The target was the probable chemoreceptor glutamine deamidase CheD from Eubacteriales.

Target sequence: MAQKIVEIADLKTGGKNDELVTYALGSCVGICMYDEGLHIGGLLHAMLPDAYAGSMEHMDGRRDMCPERYVNTGIERLYKTLCVRGADSGNLKVKIIGGANMFSFDFSDKNMDIGTQNVIQSKRILSEMGIPVVAQMTGGTVGRTIKFYPGDARVEISATDGTKHII

Starting minibinder sequence: SDRETFMRLVRQMEEVIAAFRRGQITKDQFEAAFYTLLYAASLYAAGNPERDAMLREQLDEHDRALEEAAAQ

Predicted structure:
């Protein structure tokens, strides 16, 4: 079992004998995408809902855009990467973890819930791509660490409140 | 007001950069907090050159802080 650490705003892929780990999912989302028949998958740790919102494209694009930082561009990158590795787009499935409400900055009359927006945007783009979300553990106010095993598609979740789950 | 919210977000970005420079938060905590604040503030900067310039300044400072840390 080879362990691969997925840093914030990054993605990694793996096969049958790999463990993909990402830490500290607060408002960020972990997207676990996999082809069950080929025992391959990938884990994306995305931070923000939309690479094209506000003036973000101008800010991030000035420094060589990081697609993995954003749900919409990150999911597209993960999908393409798995297809290059032989995944059949019709067989792909996703599990989503994270999207907690950890953002407490005052937006006056606007509730900018980045965590919720990350989940909403994830589901929106996956629906548009025809890729089913088959399980999720999202929302709430807890941080999460996950381990994703492409070999059997399970996700082990450890939350900051001491709870543990497998989905 | 949008202006008050924007200025508050900019002050928070400055505070996060300072905390990172003082070693009070990890690189991952810094990146998560900074980009979340930048994203929120950018929604108030579209079509406003002065606000856009303030965000570019914060992003430049963020980059400098990372470069300083990497040189350790």
């Amino acid at each position: 079992m080879a362990q691969k650490i997925v840093e914030i705003a990054d993605l990694k892929t793996g096969g049958k004998n790999d463990e993909l780990v990402t830490y500290a999912l607060g408002s960020c989302v972990g997207i676990c995408m996999y082809d069950e028949g080929l025992h391959i998958g990938g884990l994306l740790h995305a931070m923000l809902p939309d690479a094209y919102a506000g003036s973000m494209e101008h800010m991030d694009g000035r420094r060589d855009m990081c697609p993995e930082r954003y749900v919409n561009t990150g999911i597209e990158r993960l999908y393409k990467t798995l297809c290059v590795r032989g995944a059949d787009s019709g067989n792909l499935k996703v599990k989503i973890i994270g999207g907690a409400n950890m953002f407490s900055f005052d937006f006056s009359d606007k509730n900018m819930d980045i965590g919720t927006q990350n989940v909403i945007q994830s589901k929106r783009i996956l629906s548009e791509m025809g890729i089913p979300v088959v399980a999720q553990m999202t929302g709430g106010t807890v941080g999460r660490t996950i381990k994703f095993y492409p070999g059997d598609a399970r996700v082990e979740i450890s939350a900051t409140d001491g709870t543990k789950h497998i989905i | 007001s949008d202006r008050e919210t924007f200025m508050r977000l900019v002050r928070q970005m400055e505070e996060v950069i300072a905390a990172f420079r003082r070693g009070q938060i990890t690189k991952d905590q810094f990146e998560a907090a900074f980009y979340t604040l930048l994203y929120a503030a950018s929604l108030y900067a579209a079509g406003n050159p002065e606000r856009d310039a303030m965000l570019r300044e914060q992003l430049d400072e963020h980059d400098r802080a990372l470069e300083e840390a990497a040189a350790q």

All structures and binding effects described here were computed rather than measured, and would need to be confirmed by experiment.

The binder mutant L43V/A46L was predicted to be neutral, so the starting design remained the template, the best design so far. Valine lost the packing of L43 against target A53 and M112 and only grazed G54, while leucine at 46 rested on target G54 as alanine had. New contacts elsewhere, including binder L37 with target F107, may have compensated.

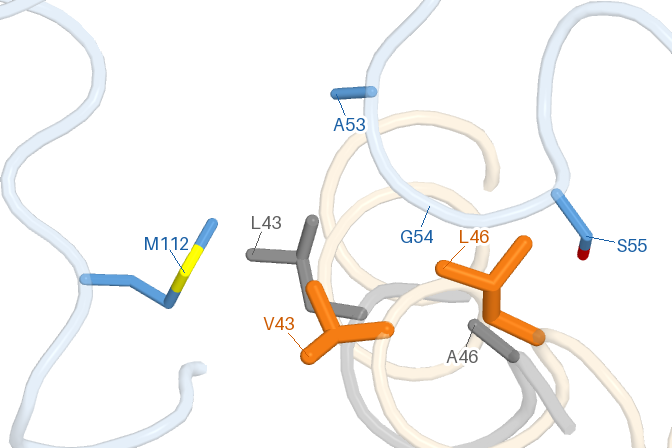
L43V and A46L near target A53, G54, S55 and M112, with old side chains in gray, new ones in orange and target residues in blue. Here and below, any dashes link polar atoms that lie close in one sampled model; the text follows the consensus of the predictions, so the two can differ.

D52E/R56D outperformed the template in silico and replaced it. In the binder's third helix, D52 had hardly reached target S55 and M59, whereas the longer glutamate packed against both and hydrogen-bonded to S55. Binder R56 had lain on target M59, close to the like charge of R62; aspartate instead formed a salt bridge with R62 and a hydrogen bond to target H58. Better reach and relief of repulsion were both plausible contributors.

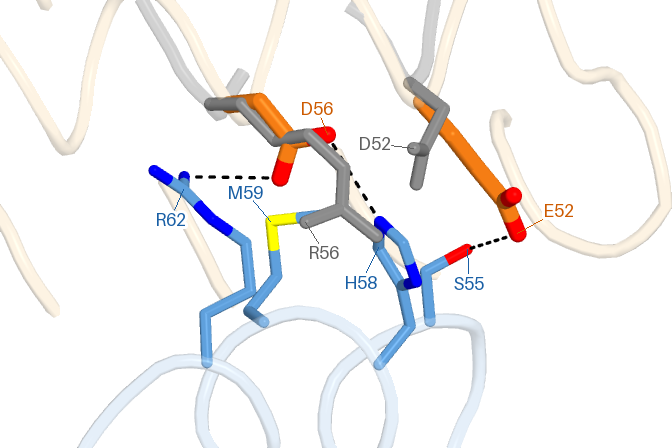
R56D and D52E with target S55, H58, M59 and R62.

Y35D/L38I, in the second helix, was predicted to be deleterious and was discarded. Y35 had packed against target M47 and R69 and hydrogen-bonded to R63. Aspartate kept the M47 contact and paired with both arginines, but binder D63 lost its own salt bridge to R63. Isoleucine at 38 still met target M59 but no longer M56.

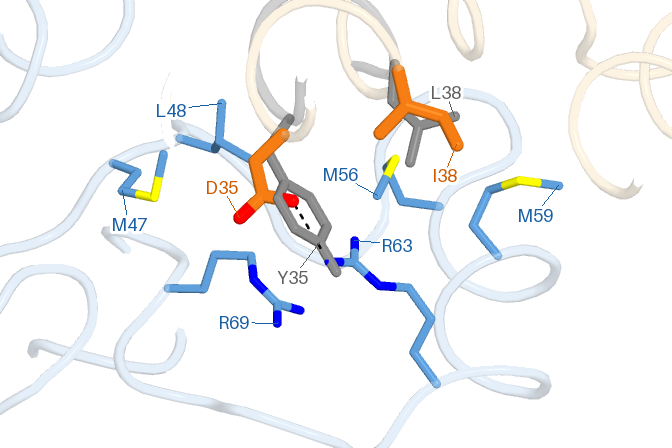
Y35D and L38I with target M47, L48, M56, M59, R63 and R69.

L38I alone performed on a par with the template in silico and was not retained. Leucine had packed against target M56 and M59, while isoleucine only brushed M56. This tolerance pointed to Y35D as the likely liability in the preceding mutant, suggesting that salt bridges could not replace the aromatic ring.

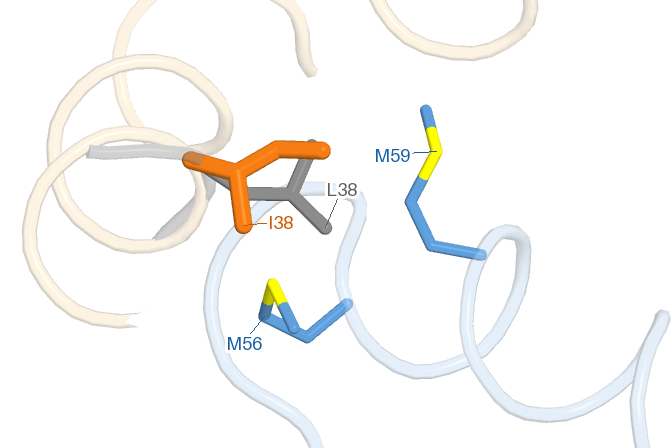
L38I beside target M56 and M59.

The S1H/Y44W mutant underperformed in silico and was set aside. Neither residue at binder position 1 engaged the target steadily. In the second helix, Y44 had lain against target K110, whereas tryptophan lay against F107. The backbone hydrogen bond from binder A46 to target S55 also disappeared, so the larger ring may have disturbed neighboring contacts.

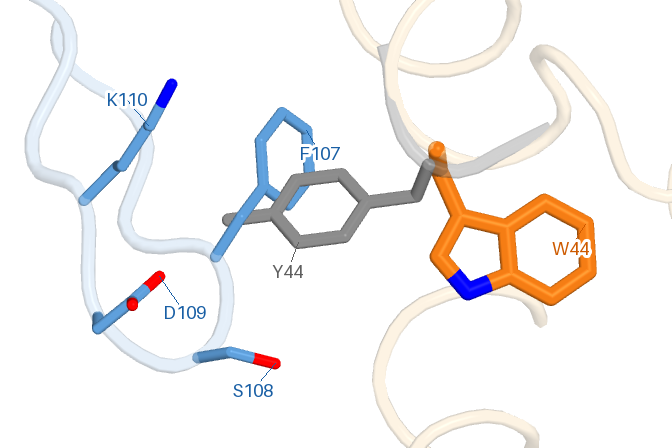
Y44W with target F107, S108, D109 and K110.

Predictions for D60A were neutral, and the template was kept. Alanine removed a salt bridge from the third helix to target R62 and made no lasting contact itself. That bridge appeared dispensable, perhaps because binder D56 offered another negative charge nearby.

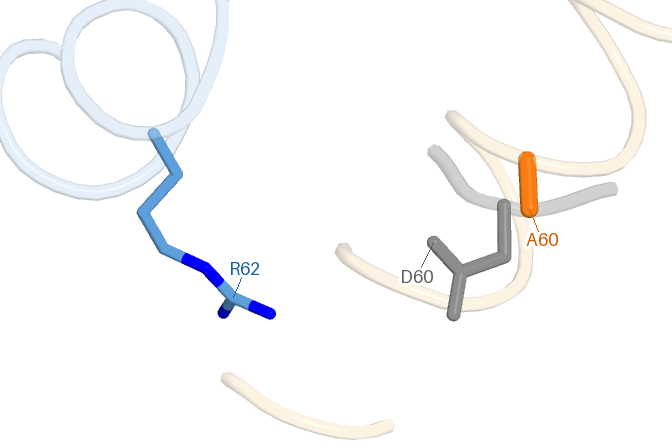
Binder D60A beside target R62.

Y35W was predicted to stabilize the complex and was carried forward. Tryptophan gave up the tyrosine's hydrogen bond to target R63, but preserved packing against M47 and R69 and extended it to target M56 and D60. The broader ring probably covered this methionine-lined surface better, outweighing the lost polar contact.

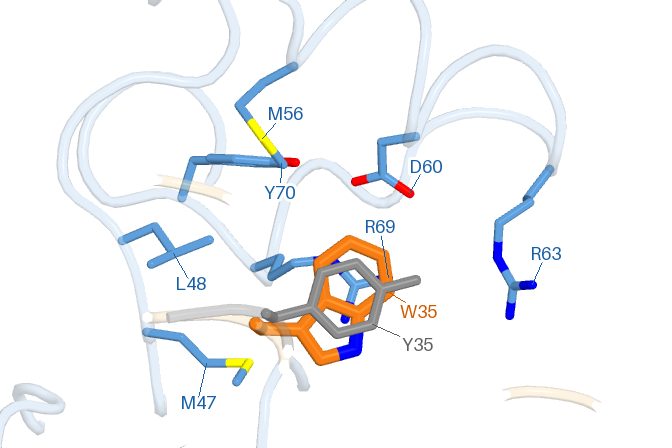
Y35W among target M47, M56, D60, R63 and R69.

L43D underperformed the new template in silico and was dropped. Leucine in the second helix had packed against target A53 and M112, while aspartate only skimmed A53 and G54. Because valine had lost the same packing in a neutral mutant, the likelier cost was placing a charge beside a nonpolar patch.

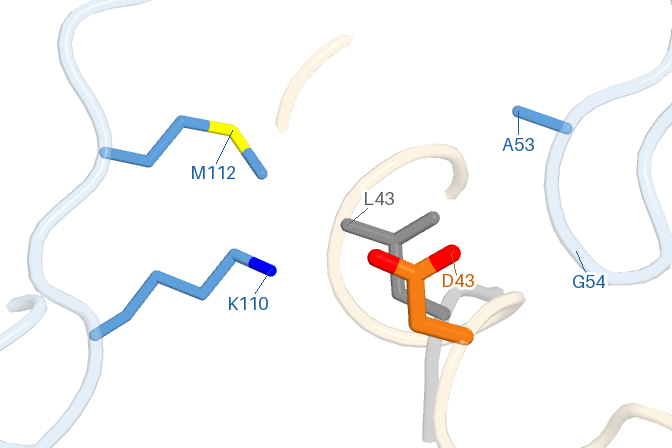
L43D with target A53, G54, K110 and M112.

Combining E31Q with L38F was predicted to destabilize the complex, and neither was kept. Binder position 31 stayed at the margin of the interface, near target M47, and phenylalanine met target M56 and M59 as leucine had. Its bulk may have displaced the third helix, since binder L55 lost contact with M59 and binder D56 lost its hydrogen bond to target H58.

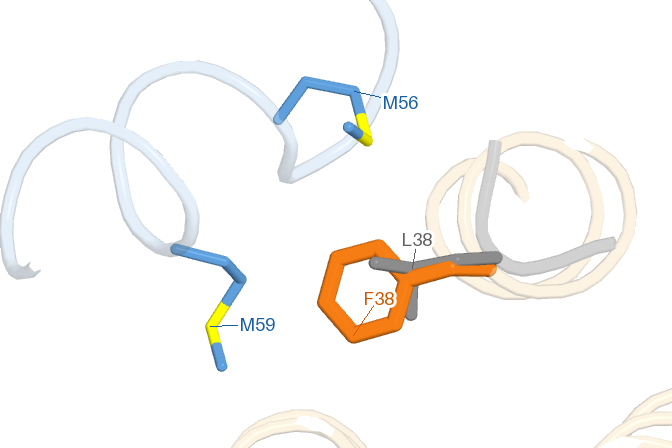
L38F beside target M56 and M59.

A46E made no appreciable difference in silico, leaving the template unchanged. Both residues in this binder loop rested on target G54 and made a backbone hydrogen bond to S55, an interaction that asks little of the side chain.

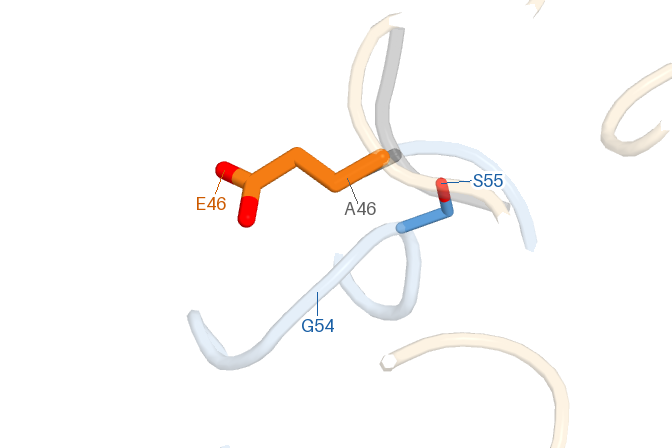
A46E beside target G54 and S55.

R8E/A32V was predicted to be beneficial and became the template. Position 8, in the first helix, merely grazed the target, at D106 before and F107 after. In the second helix, A32 had scarcely reached target I8, M47 and F103, whereas valine packed against I8 and C28. This added nonpolar contact was the more evident explanation, although neither substitution was tested alone.

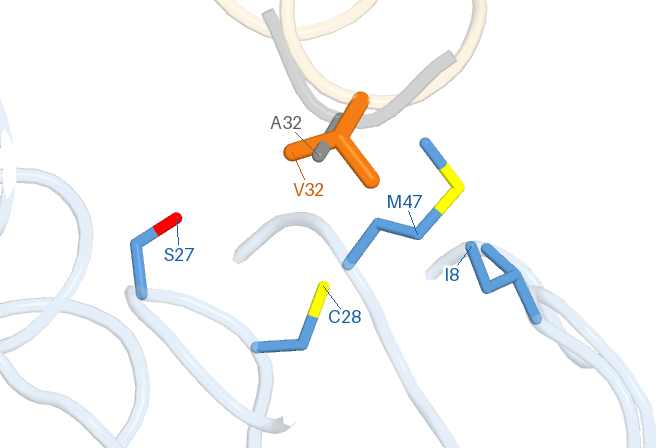
A32V with target I8, S27, C28 and M47.

Y39V/L43V underperformed by a wide margin in silico and was rejected. Y39, in the second helix, had packed against target L48, P49, A53, M56 and I114 and hydrogen-bonded to the backbone of D50. Valine there retained only L48 and M56, and valine at 43 again lost target A53 and M112. As L43V had been tolerated alongside A46L, removal of the tyrosine probably caused most of the loss.

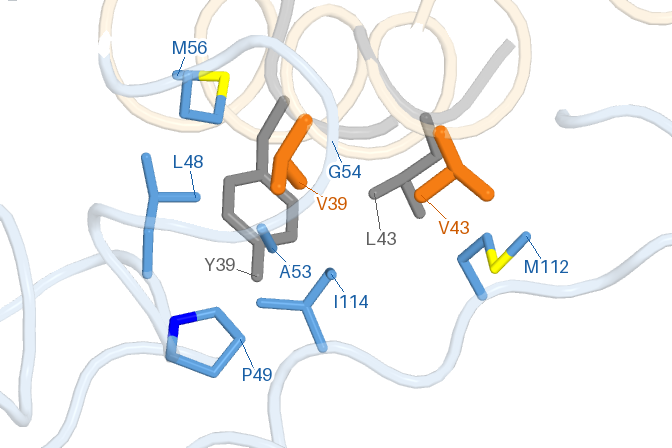
Y39V and L43V with target L48, P49, A53, M56, M112 and I114.

A deleterious effect was predicted for S42Y/L43I, which was not adopted. Binder S42 had sat against target S55 and M56, with a hydrogen bond between its backbone and that of S55. Tyrosine reached target M59 as well but lost this bond, while isoleucine at 43 barely met target M112. A small residue at 42 may have allowed the backbones to approach, though either substitution could have been responsible.

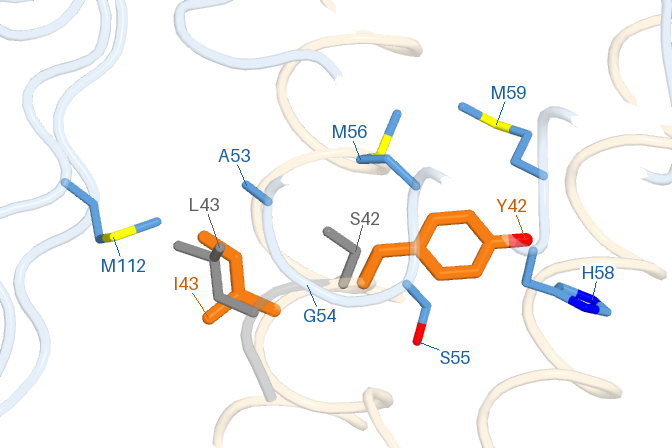
S42Y and L43I with target A53, S55, M56, M59 and M112.

E8N roughly matched the template in silico and was not carried forward. It exchanged a glancing contact with target F107 for one with D106, consistent with a peripheral role for binder position 8.

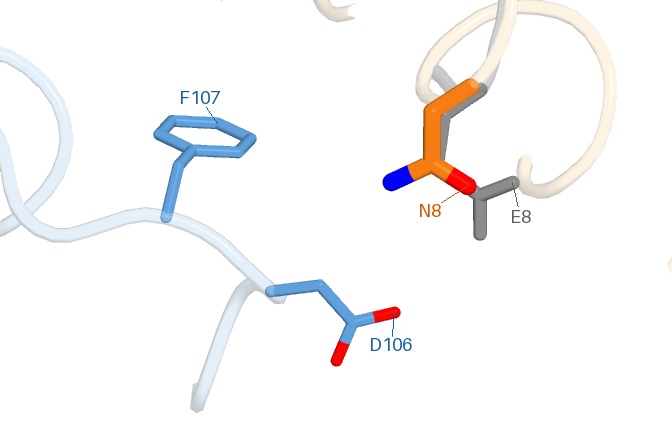
E8N near target D106 and F107.

The V32L/L55M mutant was predicted to destabilize the complex, so the template stood. Leucine at 32 kept valine's contact with target I8 but lost C28, while methionine in the third helix lay on target M59 as L55 had. Binder T36 and L38 also lost packing against target I114 and M56, respectively, hinting that the longer residue at 32 shifted the second helix.

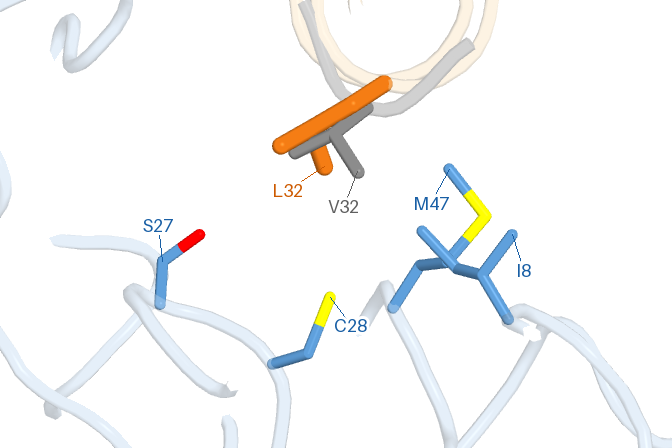
V32L with target I8, S27, C28 and M47.

Y39M/L55M was predicted to be strongly deleterious and was also discarded. Methionine at 39 preserved packing against target L48, P49, M56 and I114, but lost A53 and the hydrogen bond to the D50 backbone. Binder V32 also separated from target I8 and C28. L55M again kept its contact with target M59 and had accompanied a smaller loss before, suggesting that a flexible hydrophobic chain could not stand in for the ring and hydroxyl of Y39.

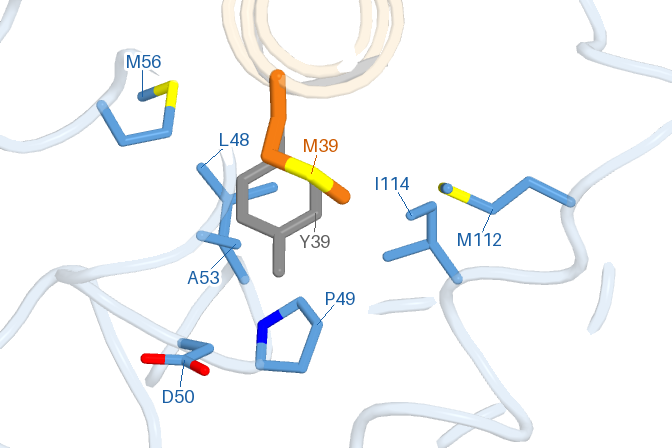
Y39M among target L48, P49, D50, A53, M56 and I114.

A40I was predicted to be neutral and was not retained. Isoleucine in the second helix kept alanine's contact with target M112 and added I114; the contacts did not explain why this brought no gain.

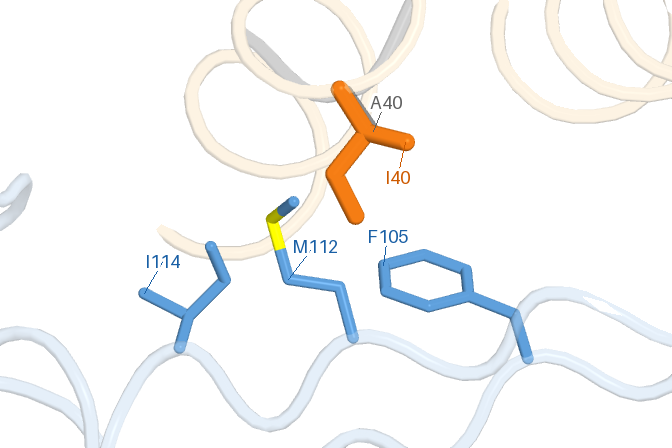
A40I with target F105, M112 and I114.

The best design overall carried R8E, A32V, Y35W, D52E and R56D, and far outperformed the starting design in silico.

Final sequence: SDRETFMELVRQMEEVIAAFRRGQITKDQFEVAFWTLLYAASLYAAGNPEREAMLDEQLDEHDRALEEAAAQ

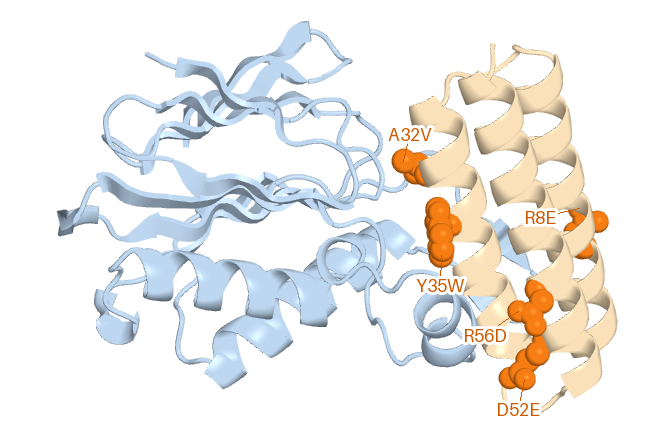
The final complex, with the target in pale blue, the binder in pale orange and side chains that differ from the start as orange spheres.

Overall, the predictions favored a binder anchored through its second helix, with tyrosine at 39 to pack around target L48 and P49 and bond to the D50 backbone, and tryptophan at 35 against target M47, M56 and R69. Mostly on the evidence of paired substitutions, they also favored a compact valine at binder position 32, an aliphatic residue at 38, a small one at 42 and a nonpolar one at 43. In the third helix, glutamate at 52 and aspartate at 56 were preferred as a pair, facing the target stretch from S55 to R62, although the salt bridge to R62 did not persist in the final model. Binder positions 8, 40, 46 and 60 tolerated the substitutions tried. The predictions argued most strongly against replacing Y39, and also against aspartate at 35 or 43 and, less certainly, larger side chains than the final design's at 32, 38, 42 and 44.